Interviewer: The target is a UPF0033 domain-containing protein from Micrococcales, possibly just one domain of it, and the binder is a nanobody. Residues are numbered sequentially along each chain, not by an antibody scheme.

The target sequence: MNESPDLDARGLLCPLPVIRLARLARDLPPGSALLVLADDPAAESDIPAWARMRGHEVRLERRGGHTAYTVVLG

The starting nanobody: EVQLVESGGGLVQPGRSLTLSCAASGFEGPPLFTGWYRQAPGKQRELVAAIFLVRTFYADSVKGRFTISRDNAKNSIYLQMNSLRPEDTALYYCAAVDLETGDTYWGQGTQVTVSS

Where do they meet?

Designer: At a mostly helical site. The target offers nonpolar side chains such as V18, I19, W50 and M53, a loop carrying C14 and P15, and charges at R23, R26, D46 and R54. All structures and binding outcomes here are computed, not measured.

At the start, binder F52 rests against target P15 and V18, binder L53 against V18, D46 and W50, and binder R55 forms a salt bridge with D46. Binder P30, L32 and E100 gather around target R54.

Interviewer: Would the binder edits G29->L and L32->R, both in CDR1, tighten or loosen the grip on the target?

Designer: Loosen it, by prediction. G29 only grazes target R54, while L32 lies against M53 and R54. The variant has no reliable placement on the target. An arginine beside target R54 may be repelled, but the pair of edits cannot be separated. The starting design remains the incumbent.

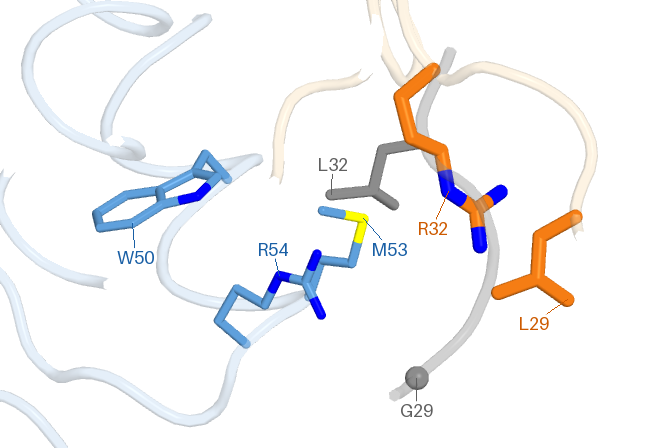
Binder edits L32->R and G29->L near target W50, M53 and R54, with old side chains gray, new ones orange and target residues blue. Throughout, dashed lines are the polar contacts of just the one model drawn; the description keeps to bonds found in a majority of the models.

Interviewer: Would R55->Q, in CDR2, be preferred over the incumbent for engaging the target?

Designer: No, the incumbent is predicted to bind better. R55 pairs with target D46, and with glutamine no convincing complex emerges. Glutamine can form hydrogen bonds but is shorter and uncharged, which suggests that the salt bridge matters.

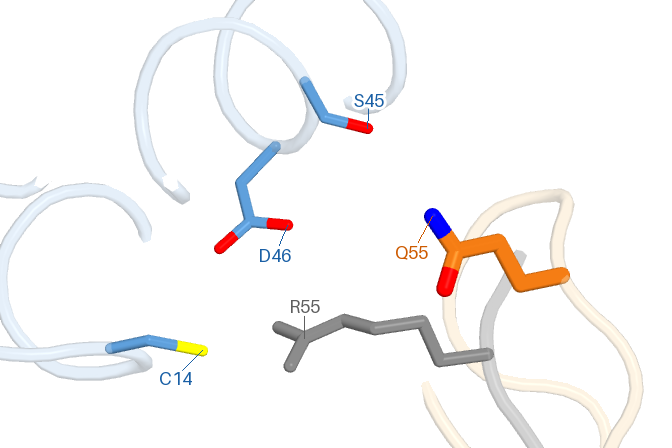
Binder edit R55->Q with target C14, S45 and D46.

Interviewer: Is E28->D, in CDR1, expected to keep, gain or lose binding?

Designer: It is expected to keep it. E28 has no lasting contact, and the shorter aspartate only brushes target R54. Elsewhere, binder E100 loses its hydrogen bond to target W50 at no evident cost. With nothing gained, the incumbent stays.

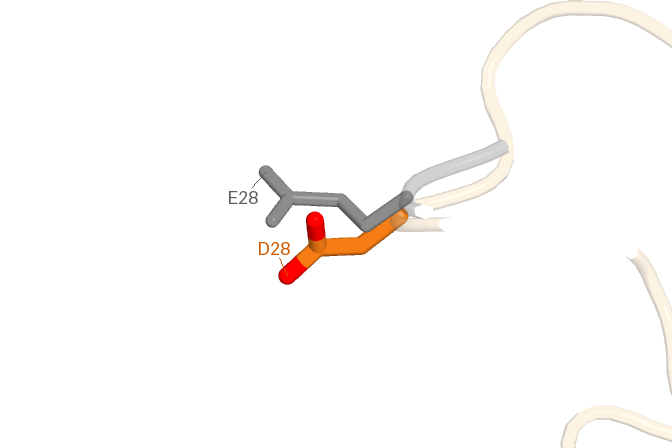
Binder edit E28->D, with no target residue close enough to draw.

Interviewer: Would R55->I together with G102->A, in CDR3, strengthen the grip?

Designer: No, the modelled grip weakens, and neither edit is kept. In the incumbent, R55 bridges to target D46 and G102 just reaches R23, but the variant's position is uncertain. Losing the positive charge is a plausible cause, as with glutamine, though this round does not isolate it.

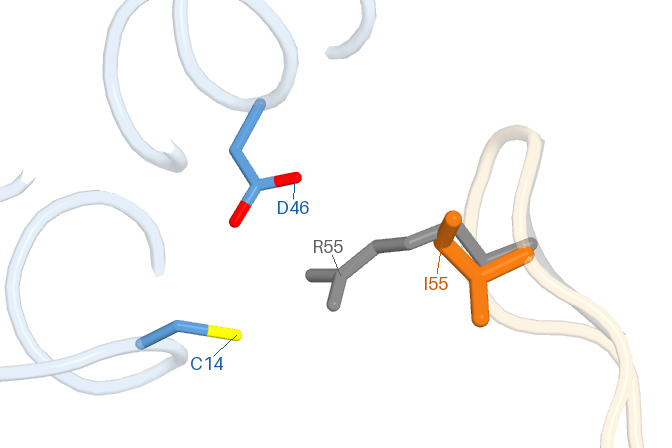
Binder edit R55->I, laid onto the incumbent's pose, with target C14 and D46.

Interviewer: Would G102->V alone tighten or loosen the grip?

Designer: Tighten it, the prediction says. Where glycine hardly meets target R23, valine sits against A22 and R23. Its branched side chain probably fills open space along that helix.

The whole binder also shifts. Its L32 leaves target M53 and R54 for I19, its F52 adds contacts with C14 and D46, and its P30 loses a backbone hydrogen bond to R54. The gain may owe something to this resettling. The V102 design becomes the incumbent.

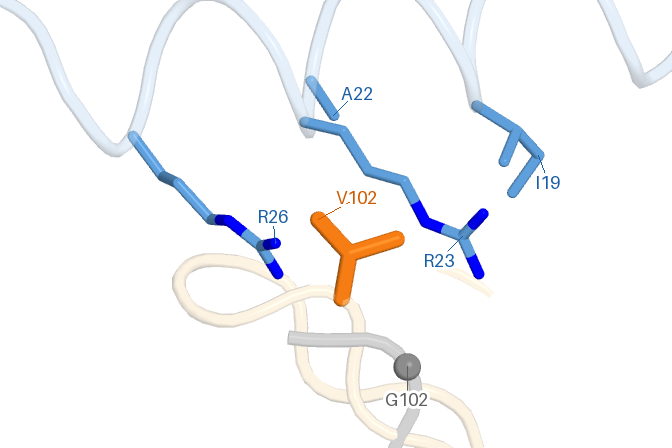
Binder edit G102->V with target I19, A22, R23 and R26.

Interviewer: Would a variant with V102->Y and D103->E be preferred over that incumbent?

Designer: No, the incumbent is predicted to bind far better. Its V102 nestles against target A22 and R23, and its D103 skims R26. The variant finds no dependable binding position. Tyrosine may be too large for the space valine occupies, although the longer acid could contribute.

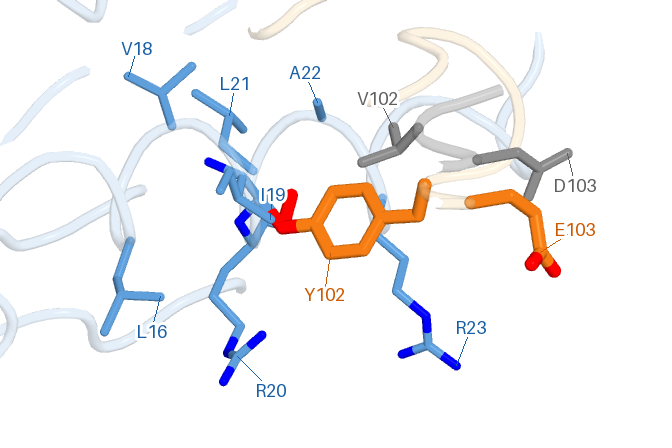
Binder edits V102->Y and D103->E with target residues including I19, A22 and R23.

Interviewer: Should we expect E28->T with V54->G, in CDR2, to keep, gain or lose binding?

Designer: Predicted binding stays about level. Neither position holds a steady contact before or after. Binder V54 touches target A49 in the starting design, but no longer does so consistently in the incumbent, which may be why its side chain is dispensable. Neither edit is adopted in this round.

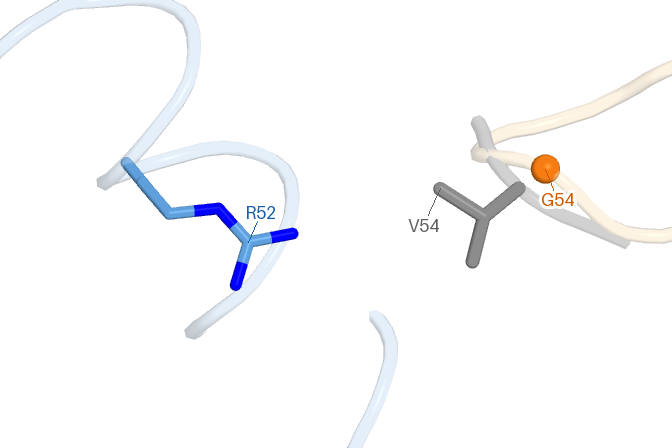
Binder edit V54->G with target R52.

Interviewer: Would F52->I and L53->N, both in CDR2, strengthen the hold on the target?

Designer: No, they weaken the predicted hold. F52 spans target C14, P15, V18 and D46, whereas isoleucine keeps only D46. L53 lies against V18, D46, W50 and M53, whereas asparagine meets A49 and M53.

Binder L32 picks up target W50 and binder F33 picks up P15, while binder E100 loses its packing against R54. The new contacts apparently cannot replace the nonpolar cover given up, so the incumbent stands.

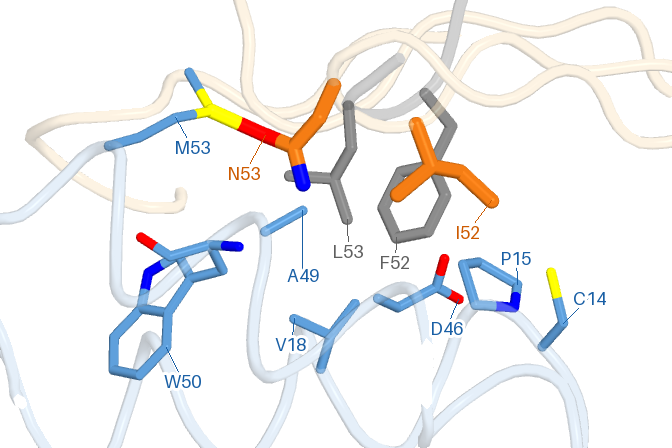
Binder edits F52->I and L53->N with target residues including P15, V18, D46, W50 and M53.

Interviewer: Would P30->W, in CDR1, tighten or loosen the grip?

Designer: Loosen it greatly, in the prediction. P30 now leans on target M53, and the tryptophan variant cannot be placed with confidence. The large ring may not fit, or the loop may depend on proline's restricted backbone. Proline stays.

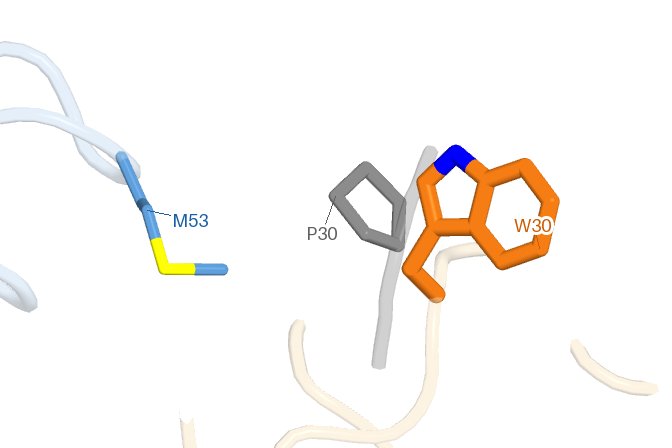
Binder edit P30->W with target M53.

Interviewer: Would F57->I in CDR2 with V97->I in CDR3 be preferred over the incumbent?

Designer: Yes, it is predicted to bind better, and both edits carry forward. V97 has no stable contact, but isoleucine, one carbon larger, reaches target I19, while binder L32 eases away from that residue. At position 57, phenylalanine's contact with target C14 dwindles to a light touch. The new nonpolar contact at 97 is a tempting explanation, but the credit belongs to the pair.

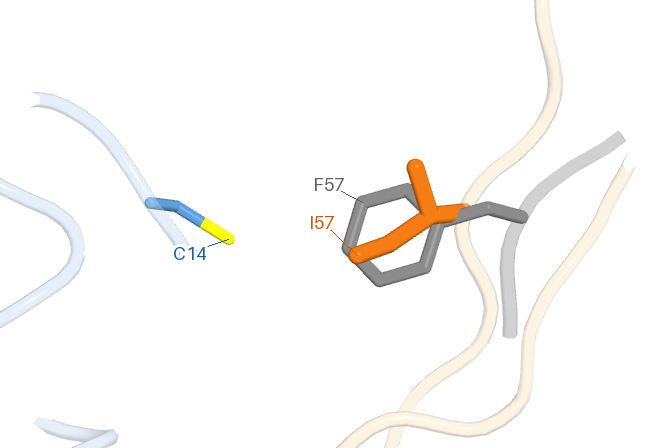
Binder edit F57->I with target C14.

Interviewer: Is P30->F with L32->Y expected to keep, gain or lose binding?

Designer: It is expected to lose a great deal, so both are dropped. In the incumbent, P30 meets target M53, and L32 sits just within reach of V18, I19, A22 and W50. The variant yields no trustworthy arrangement. Two aromatic rings may crowd CDR1, and losing proline may again matter.

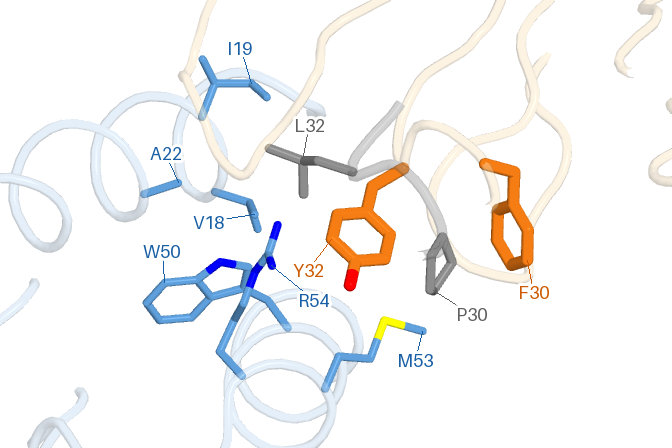
Binder edits L32->Y and P30->F with target V18, I19, A22, W50, M53 and R54.

Interviewer: Would L53->Y with T101->D, in CDR3, strengthen the grip?

Designer: No, the computed grip is far weaker, and the incumbent stays. L53 fits among target V18, D46, W50 and M53, and T101 has a backbone hydrogen bond with target R26. The variant's contacts are too uncertain to read. Aspartate near an arginine sounds attractive, but a backbone bond needs no charged side chain, and tyrosine may overfill leucine's place. Either edit could be responsible.

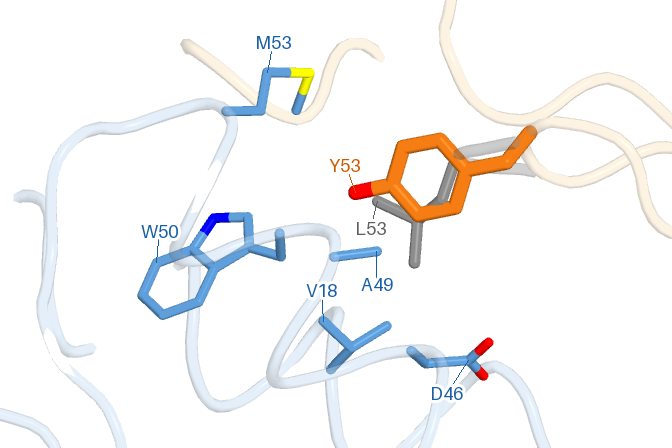
Binder edit L53->Y with target V18, D46, A49, W50 and M53.

Interviewer: Would L53->K on its own tighten or loosen it?

Designer: Loosen it sharply, by prediction. Leucine's snug seat gives way to a complex with no settled geometry. Although target D46 is close, V18, W50 and M53 make this patch largely nonpolar, and burying a charge there is probably costly. Leucine is retained.

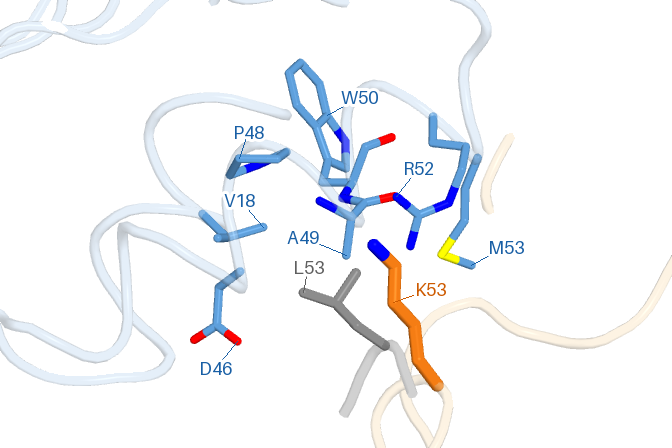
Binder edit L53->K, laid onto the incumbent's pose, with target residues including V18, D46, W50 and M53.

Interviewer: Would F33->L, in CDR1, be preferred over the incumbent?

Designer: Yes, its modelled binding is better. Phenylalanine makes no consistent contact, while leucine settles against target P15. Binder L32 also regains target I19, and binder I57 reaches P15. The smaller side chain may let its neighbours approach more closely. This is the new incumbent.

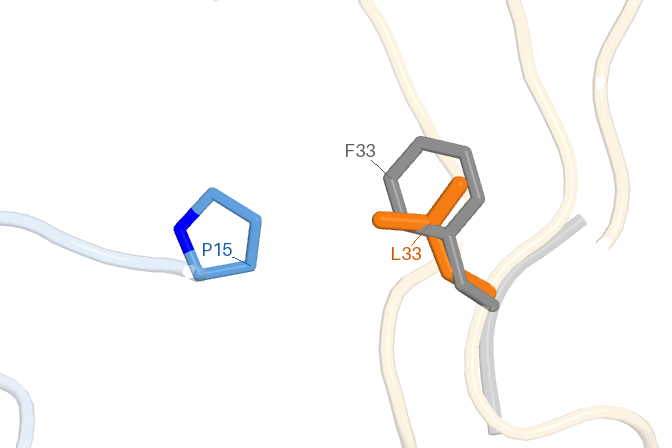
Binder edit F33->L with target P15.

Interviewer: Is T56->P, in CDR2, likely to keep, gain or lose binding?

Designer: A large loss is predicted. Neither residue holds on to the target itself, yet binder L33 and I57 both lose target P15, and binder F52 loses C14. Proline restricts the backbone and lacks an amide hydrogen, so it may distort the loop that positions these contacts. Threonine stays.

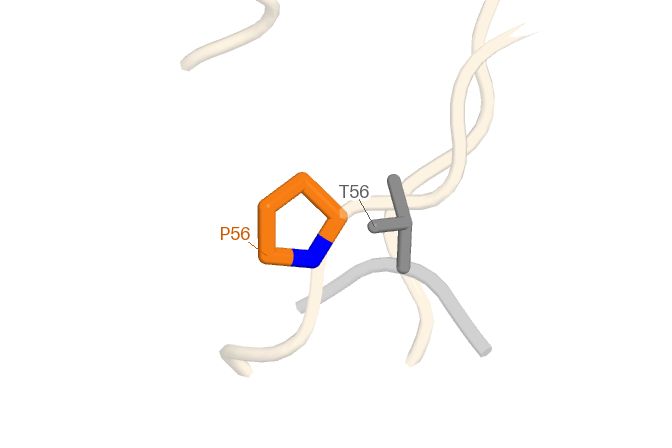
Binder edit T56->P, with no target residue near enough to show.

Interviewer: Would L32->V strengthen how the binder grips the target?

Designer: No, it greatly weakens the predicted grip. Leucine rests on target I19, while valine only grazes V18 and I19, and binder I57 loses target P15 as well. Both side chains are nonpolar, so reach and shape seem to be the issue. The incumbent is unchanged.

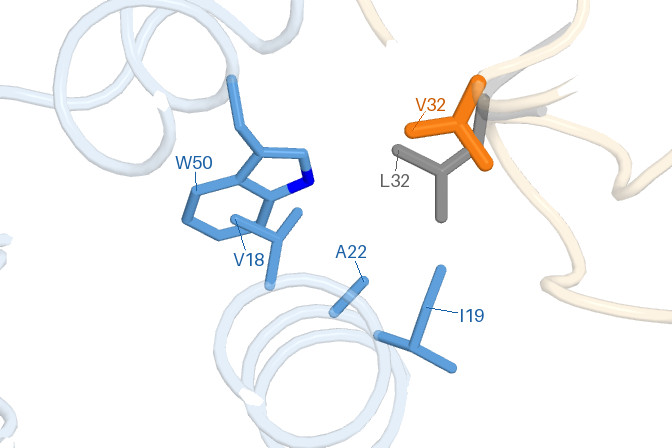
Binder edit L32->V with target V18, I19, A22 and W50.

Interviewer: Would E28->T with P31->L, both in CDR1, tighten or loosen the grip?

Designer: Tighten it, according to the prediction, and both are kept. Position 28 has no steady contact either way, and position 31 goes from none to a faint touch on target M53. The contacts do not explain this gain.

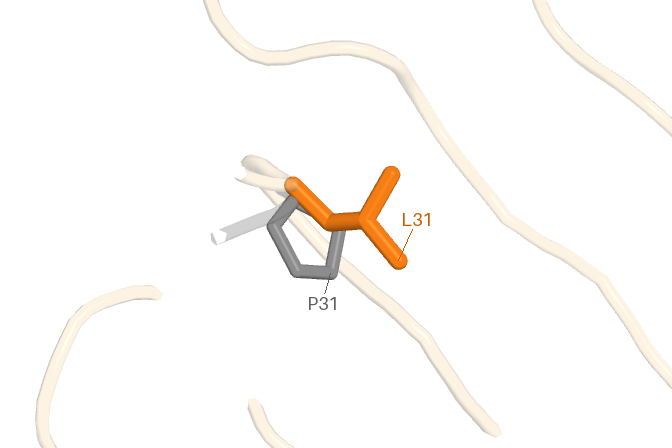
Binder edit P31->L, with no target residue close enough to draw.

Interviewer: Which design comes out best overall?

Designer: The one carrying E28->T, P31->L, F33->L, F57->I, V97->I and G102->V. It is predicted to bind far better than the start, and its interface is modelled with confidence.

Its sequence: EVQLVESGGGLVQPGRSLTLSCAASGFTGPLLLTGWYRQAPGKQRELVAAIFLVRTIYADSVKGRFTISRDNAKNSIYLQMNSLRPEDTALYYCAAIDLETVDTYWGQGTQVTVSS

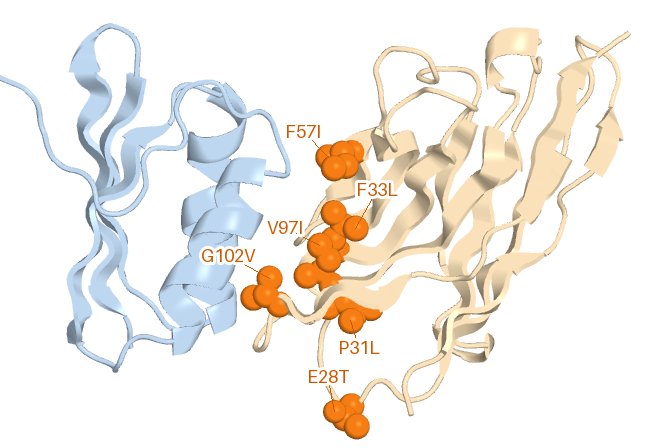
The whole final complex, with the target pale blue, the binder pale orange and side chains that differ from the start as orange spheres.

Interviewer: So what does this target want from a binder?

Designer: The predictions favor a closely fitted nonpolar surface with a few polar anchors. In CDR2, that means phenylalanine at 52 across target C14, P15, V18 and D46, leucine at 53 against V18, W50 and M53, and arginine at 55 for the salt bridge to D46.

Around these, they favor aliphatic side chains of moderate size: binder L32 and I97 on target I19, binder L33 and I57 on P15, and binder V102 on A22 and R23. Binder L99 and E100 lie against target R54, and binder T101 keeps the backbone hydrogen bond with R26.

They disfavor removing the charge at binder position 55, adding one at 53, shortening L32, putting proline at 56, or replacing P30 with a large ring. Tyrosine at 32, 53 or 102 also looks unpromising, though each appears only alongside another edit.